# Reshaping a nanobody against a bacterial KTSC domain

The surface we looked at was a mostly helical patch on a bacterial KTSC domain-containing protein, with a pair of neighbouring cysteines at its centre and polar and charged side chains on either side. A nanobody covered it. All the structures and binding changes came from a computer model that rated predicted interfaces, and nothing was measured.

The target: MERYKNTGGNSGISFFETGTDYILVKFSDTARPYKYSYQKAGCCHVEKMKALARKGSGLNTYINQYVKDLYD

The starting nanobody: QVQLQESGGGLVQPGGSLRLSCAASGRSISNHNMSWFRQAPGKEREFVAVAYWGGGSTFYADSVQGRFTVSRDDAKNTVYLQMNSLKPEDTAVYYCAIEIRLRTGLNRLYWGQGTQVTVSS

The two are predicted to dock like this:
């Protein structure tokens, strides 16, 4: 997995990993990563999340606003 | 039974431009996000751009941001990709996709046939 930069500061995300149709997000306070897939969350959310993950800011906020329960 | 047909691909020099079209039939695109993906030989398909339904919002992969513009004409059931400042790295088959939410609550992409874009000097 790749380390999330957390340039925005107080994010609860530690790591992420991207695949063709998904993103895995590892939250600091959980034992397992969460998978957000094209099928469950939709390709538009997943691709936006990949961009935010690579940027290193805004990903946790986006998840809470748009895809909170849309993990596999 | 949605069908998508891409067109407008071809051979172009670096720095050139192309405009791709994607004509949909069998279903109106007006309530669906419409996306472009591309696939270079030996690589997985990758996201390029999306035109969201219902408001004109768009989103782009970092590699094409500022060079490509996606647009939609719901009355013509057609989506477009204007590609400017083309680079050899943009060489790929370009696919149009429609995202449909199934009754199960899951989302599925349906793909067009693809159109080849080749950027070479």
């Amino acid at each position: 997995m790749e380390r999330y930069k957390n340039t925005g500061g107080n994010s609860g995300i530690s790591f992420f990993e991207t695949g063709t149709d998904y993103i895995l997000v590892k939250f600091s306070d959980t034992a397992r990563p969460y998978k957000y897939s094209y099928q469950k969350a939709g390709c538009c959310h997943v691709e936006k999340m990949k961009a935010l993950a690579r940027k290193g800011s805004g990903l946790n906020t986006y998840i809470n606003q748009y895809v909170k329960d849309l993990y596999d | 039974q949605v069908q998508l047909q891409e067109s407008g691909g071809g051979l172009v020099q670096p720095g050139g431009s192309l405009r791709l079209s994607c004509a949909a039939s069998g279903r109106s695109i007006s309530n669906h996000n419409m996306s472009w993906f591309r696939q270079a030989p030996g690589k997985e398909r990758e996201f390029v751009a999306v035109a969201y339904w219902g408001g004109g919002s768009t989103f782009y992969a970092d590699s094409v941001q500022g060079r490509f513009t996606v647009s939609r004409d719901d009355a013509k059931n057609t989506v477009y990709l204007q590609m400017n400042s083309l680079k050899p790295e943009d060489t790929a088959v370009y696919y149009c996709a429609i995202e449909i939410r199934l009754r199960t609550g899951l989302n599925r992409l349906y793909w067009g046939q693809g159109t080849q874009v080749t950027v070479s000097s």

Numbering ran sequentially along each chain, not by an antibody scheme. The binder's CDR3 lay along target residues Tyr38 to Cys43, its CDR1 and CDR2 met target Cys44, and its framework reached target Thr20, Tyr38 and Glu47. Each variant was built on, and compared with, the best design so far, called the template.

## 1. Position 59

We began in the binder's CDR2 with p.Phe59His, and predicted affinity was essentially unchanged. Phenylalanine had rested against target Glu47 and Lys48. Histidine, also a flat ring, kept that contact and added a hydrogen bond to the Glu47 backbone, to no evident advantage. The template stayed.

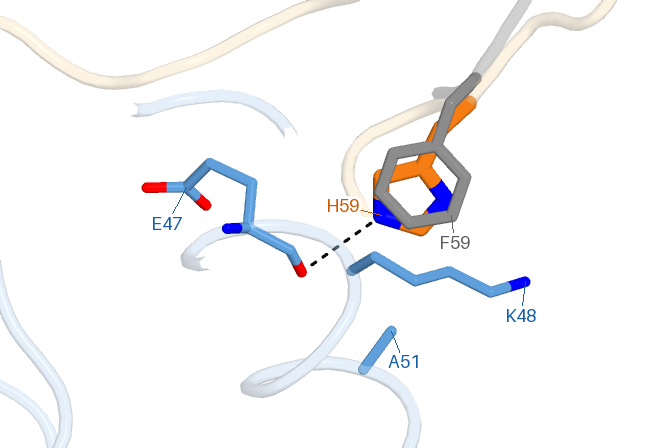
The p.Phe59His substitution beside target Glu47, Lys48 and Ala51, with the old side chain gray, the new one orange and target residues blue. Throughout, dashed lines are the polar contacts of just the one model drawn; the description keeps to bonds found in a majority of the models.

## 2. Position 99

In CDR3, p.Glu99Tyr was predicted to impair binding severely. The glutamate had sat against target Gly42 and hydrogen-bonded to the backbone of Cys43. With tyrosine, the model could not place the binder reliably, perhaps because a large ring did not fit so near the target's main chain. The variant was dropped.

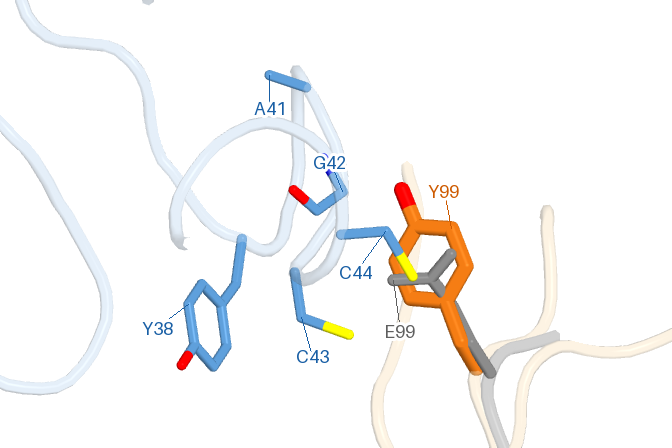
Binder p.Glu99Tyr near target Gly42, Cys43 and Cys44.

## 3. Positions 59 and 109

Pairing p.Phe59Glu with p.Leu109Val in CDR3 left predicted affinity about level. Binder Glu59 formed a salt bridge with target Lys48 but gave up contact with Glu47. The shorter Val109 kept target Cys43 and lost Tyr38. Gains and losses may have cancelled, and neither substitution was retained.

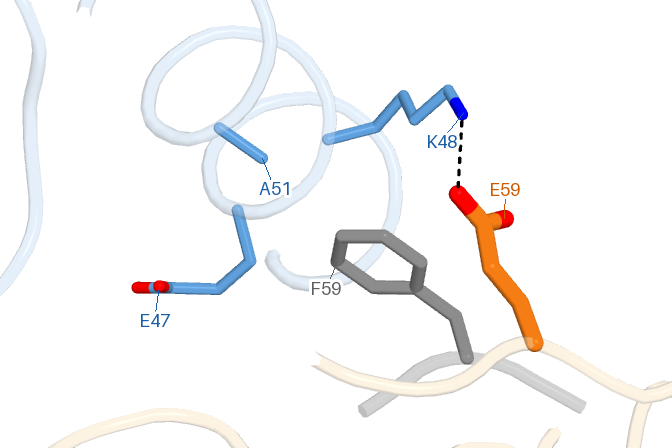
Binder p.Phe59Glu with target Glu47, Lys48 and Ala51.

## 4. Position 35

With p.Ser35Pro, at the end of CDR1, predicted affinity rose sharply. Serine had only grazed target Cys43, whereas proline settled against it. A compact nonpolar ring probably suited the cysteine better than a hydroxyl did, and proline may also have steadied the binder's backbone. This variant became the template.

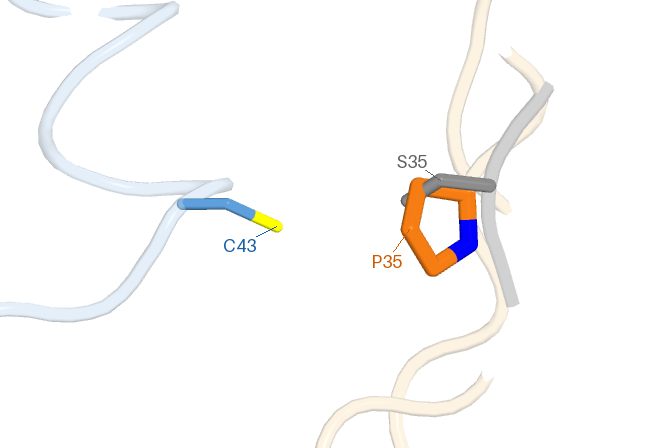
Binder p.Ser35Pro next to target Cys43.

## 5. Position 59

The substitution p.Phe59Ile made no appreciable difference in silico. Isoleucine kept target Glu47 and Lys48 and exchanged Ala51 for Cys44, so an aromatic ring seemed dispensable here. The template kept its phenylalanine.

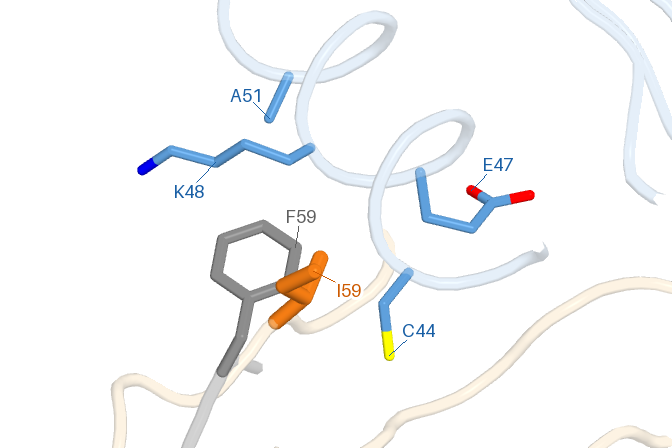
Binder p.Phe59Ile among target Cys44, Glu47, Lys48 and Ala51.

## 6. Position 106

For p.Leu106Asp, in CDR3, predicted affinity held steady. Leucine had lain against target Gln39 and Lys40. Aspartate hydrogen-bonded to the first and formed a salt bridge with the second. Exposed polar pairs compete with water, which may explain the even trade. The template was unchanged.

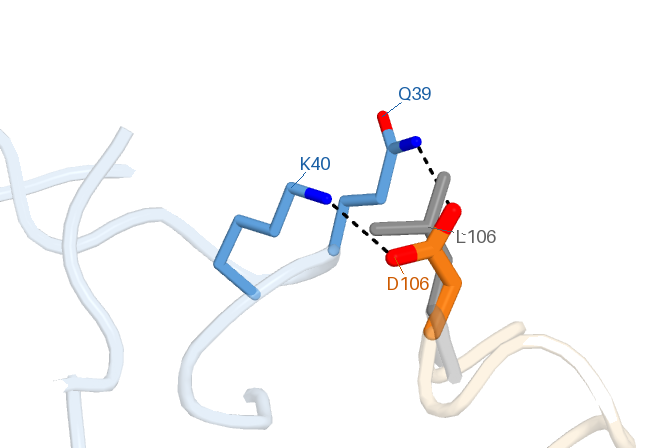
Binder p.Leu106Asp facing target Gln39 and Lys40.

## 7. Position 109

Next came p.Leu109Met, which performed much like the template in silico. The flexible methionine stayed against target Cys43 but no longer met Tyr38, a contact that apparently mattered little from this position. Leucine remained.

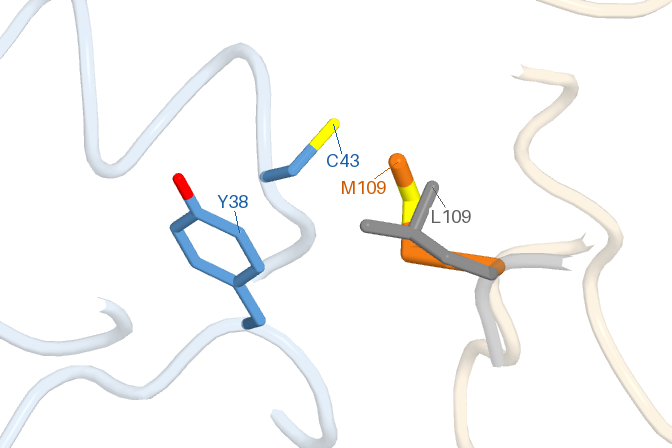
Binder p.Leu109Met with target Tyr38 and Cys43.

## 8. Positions 33, 50 and 107

Combining p.Asn33Gln, p.Val50Arg and p.Asn107His, one in each CDR, gave lower predicted affinity. Binder Gln33 and Arg50 still touched target Cys44, but binder Tyr52 no longer did. His107 kept the main-chain hydrogen bond to target Gln39 and lost the one made by asparagine's side chain. Crowding around Cys44 was plausible, but no single substitution could be blamed. All were discarded.

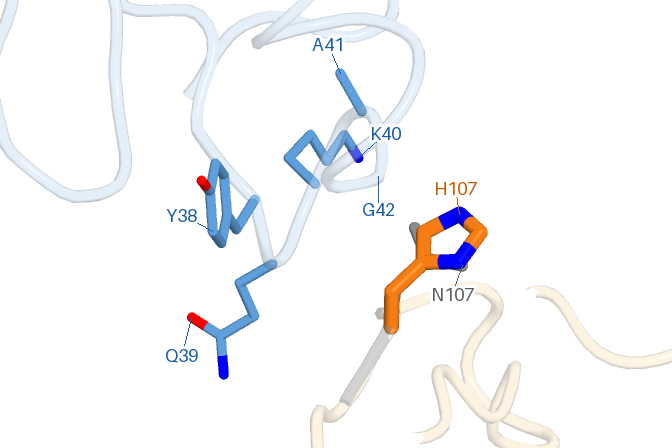
Binder p.Asn107His along target Tyr38 to Gly42.

## 9. Positions 35 and 106

The variant carrying p.Pro35Asp and p.Leu106Phe badly underperformed in silico. The binder adopted a different pose: Asp35 left target Cys43, Phe106 left Gln39 and Lys40, and they merely brushed target Arg32 and Tyr71, respectively. A charge in proline's nonpolar niche was a likely cause, though the pair was not separated. We stayed with the template.

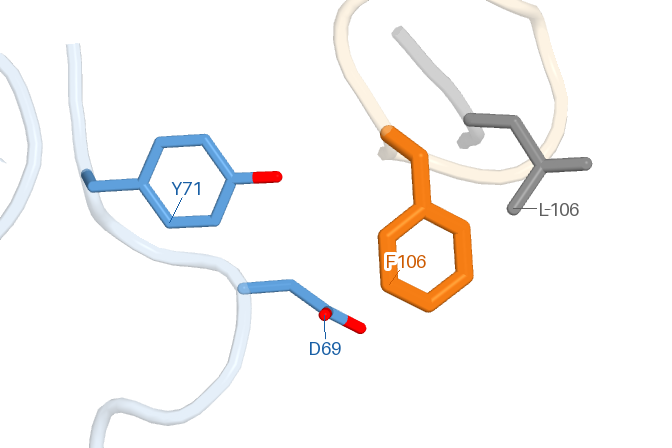
Binder p.Leu106Phe near target Asp69 and Tyr71, with the old binder laid onto the new pose.

## 10. Positions 99 and 109

Predicted affinity fell steeply with p.Glu99Lys and p.Leu109Val. No dependable pose emerged to compare with the template's contacts at target Tyr38, Gly42 and Cys43. Valine had been tolerated in variant 3, so suspicion fell on lysine, which is long and cannot accept hydrogen bonds from backbone amides. The pair was set aside.

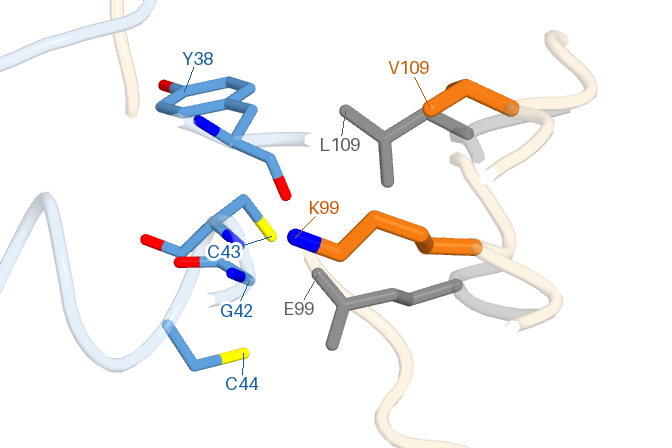
Binder p.Glu99Lys and p.Leu109Val laid onto the earlier design's pose, by target Tyr38, Gly42, Cys43 and Cys44.

## 11. Position 99

With p.Glu99His, predicted affinity hardly moved. Histidine stayed against target Gly42 without the hydrogen bond to Cys43, while binder Asn107 gained one to the backbone of target Lys40. A negative charge was therefore not required, and size or shape may have been the trouble with tyrosine and lysine. Glutamate stayed.

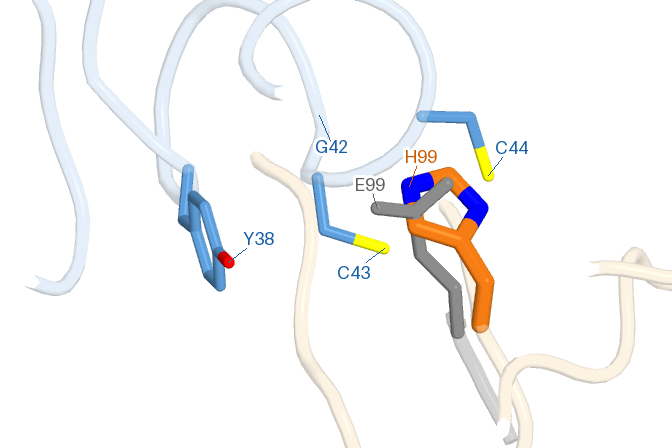
Binder p.Glu99His beside target Tyr38, Gly42, Cys43 and Cys44.

## 12. Positions 106 and 107

Together, p.Leu106Asp and p.Asn107Ala were predicted to improve binding. Asp106 again engaged target Gln39 and Lys40. Ala107 shed asparagine's side-chain contacts but preserved the main-chain bond to Gln39. Elsewhere, binder Pro35, Phe37 and Tyr52 gained contacts with the target's cysteine pair.

Aspartate alone had been neutral, so alanine, by itself or in partnership, presumably let the binder seat more closely. Both entered the template.

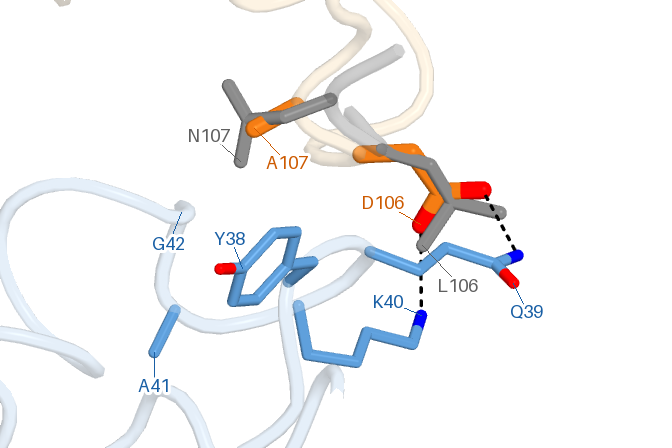
Binder p.Leu106Asp and p.Asn107Ala against target Tyr38 to Gly42.

## 13. Positions 59, 99 and 101

Predicted affinity was far lower for p.Phe59Tyr, p.Glu99Ser and p.Arg101Lys combined, and the model found no trustworthy arrangement. In the template, binder Phe59 had covered target Glu47, Lys48 and Ala51. Binder Glu99 had hydrogen-bonded to the backbone of Cys43 and Cys44, and Arg101 to that of Lys40 and Ala41. Disturbing both CDR3 anchors at once may have been too much. Nothing was carried forward.

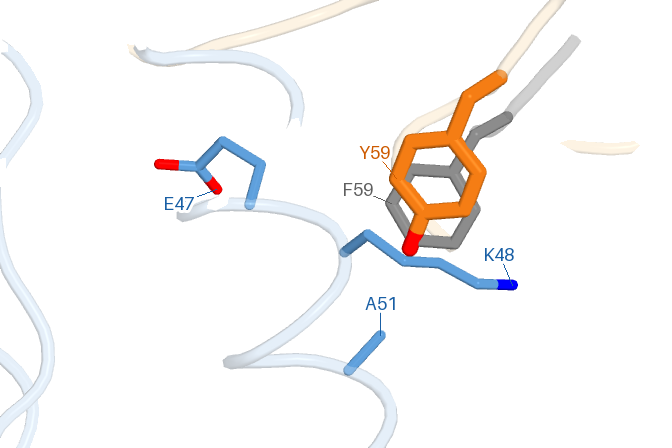
Binder p.Phe59Tyr near target Glu47, Lys48 and Ala51.

## 14. Positions 53, 57 and 109

A variant with p.Trp53Arg, p.Ser57Thr and p.Leu109Val outperformed the template in silico. Neither CDR2 position, 53 or 57, touched the target consistently before or after. Val109 kept target Cys43 and released Tyr38, while other contacts around the cysteines were reshuffled. The contacts did not explain the gain, and no one substitution could claim it. All three joined the template.

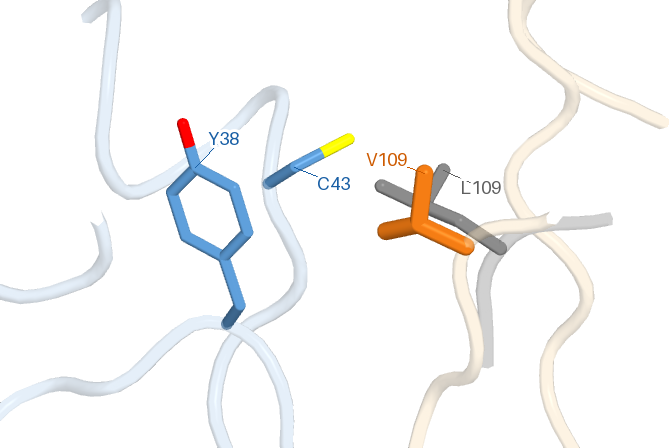
Binder p.Leu109Val with target Tyr38 and Cys43.

## 15. Positions 52, 59 and 107

The set p.Tyr52Phe, p.Phe59Ser and p.Ala107Ile was predicted to impair binding greatly. Binder Phe52 drew closer to target Cys44 and Lys48, Ser59 lost Ala51, and Ile107 added contact with Gly42. Meanwhile, binder Asp106 lost its salt bridge to target Lys40, and Arg101 its bond to the Ala41 backbone. The branched isoleucine may have displaced CDR3, though shrinking residue 59 could also have hurt. The template stood.

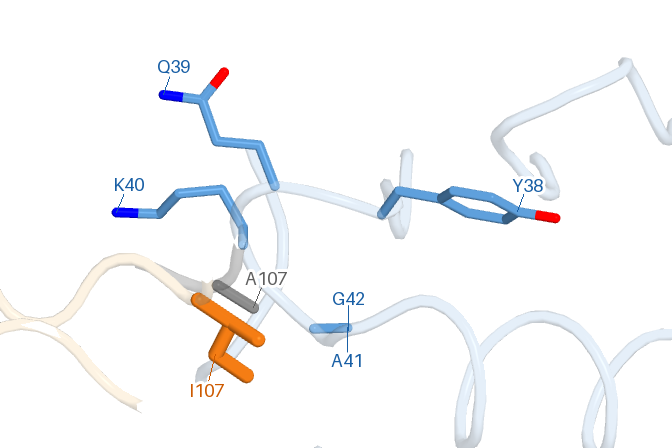
Binder p.Ala107Ile along target Tyr38 to Gly42.

## 16. Position 99

On its own, p.Glu99Ser left predicted affinity about where it was. Serine only skimmed target Gly42 and Cys43, without glutamate's backbone hydrogen bonds. Those bonds seemed dispensable in this template, suggesting that serine alone had not accounted for variant 13. Glutamate was kept.

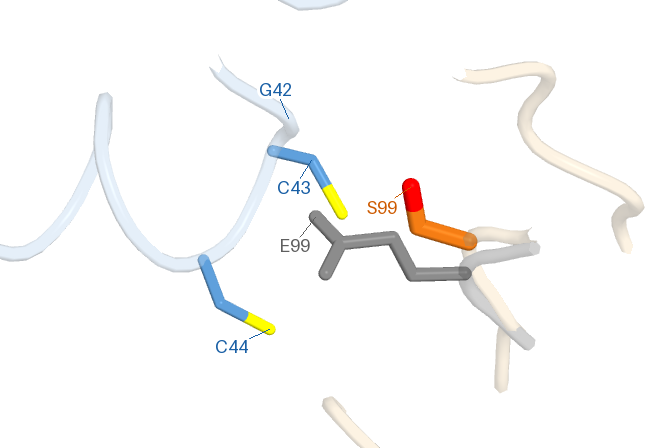
Binder p.Glu99Ser by target Gly42, Cys43 and Cys44.

## 17. Positions 35 and 106

With p.Pro35Met and p.Asp106Gln, predicted affinity fell a long way. Methionine touched both target cysteines, where proline had touched only Cys44, but binder Glu99 lost its close fit against Cys44. Neutral Gln106 lost the salt bridge to target Lys40 and the hydrogen bond to Gln39. Extra bulk, lost rigidity or lost polar contacts could each have contributed. The variant was not adopted.

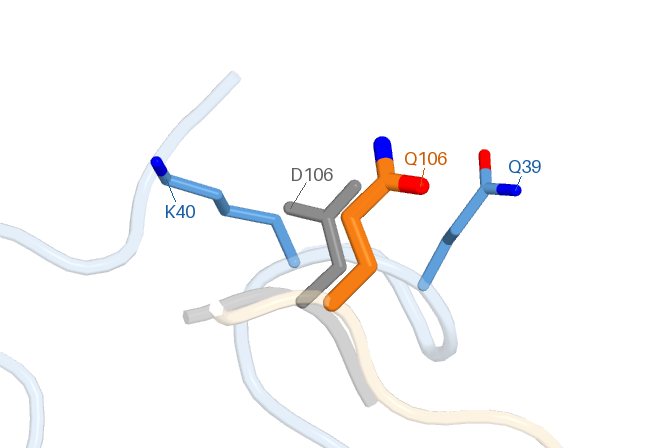
Binder p.Asp106Gln facing target Gln39 and Lys40.

## What the predictions favored

The best design was variant 14, carrying p.Ser35Pro, p.Trp53Arg, p.Ser57Thr, p.Leu106Asp, p.Asn107Ala and p.Leu109Val. Its interface was modelled with confidence, and its predicted affinity was far higher than at the start.

Its sequence: QVQLQESGGGLVQPGGSLRLSCAASGRSISNHNMPWFRQAPGKEREFVAVAYRGGGTTFYADSVQGRFTVSRDDAKNTVYLQMNSLKPEDTAVYYCAIEIRLRTGDARVYWGQGTQVTVSS

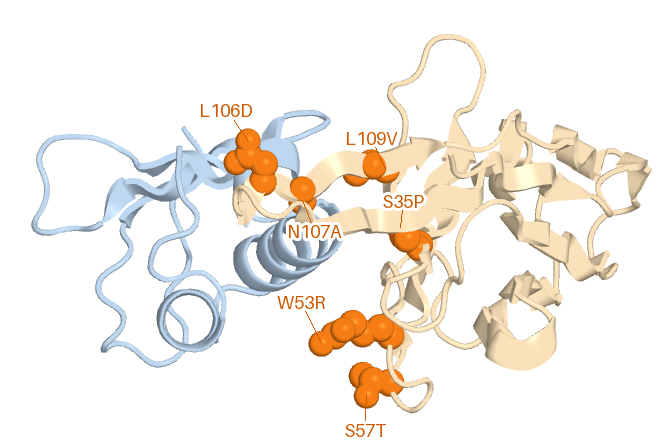
The whole final complex, with the target pale blue, the binder pale orange and side chains that differ from the start as orange spheres.

At target Cys43 and Cys44, the predictions favored compact, nonpolar cover, above all proline at binder position 35, the only substitution that helped on its own. Binder Val50 and a medium-sized nonpolar residue at 109 completed that cover.

Along target Gln39 to Ala41, they favored Asp106 paired with a small Ala107, whose backbone bonded to Gln39, while Arg101 held the target's main chain. Binder position 99 accepted glutamate, histidine or serine. Position 59, over target Lys48, tolerated ringed, branched and acidic side chains without preferring any to phenylalanine.

The things to avoid were tyrosine and probably lysine at binder position 99. More tentatively, since these came only in combinations, the predictions argued against replacing Pro35, enlarging residue 107, or changing Glu99 and Arg101 together.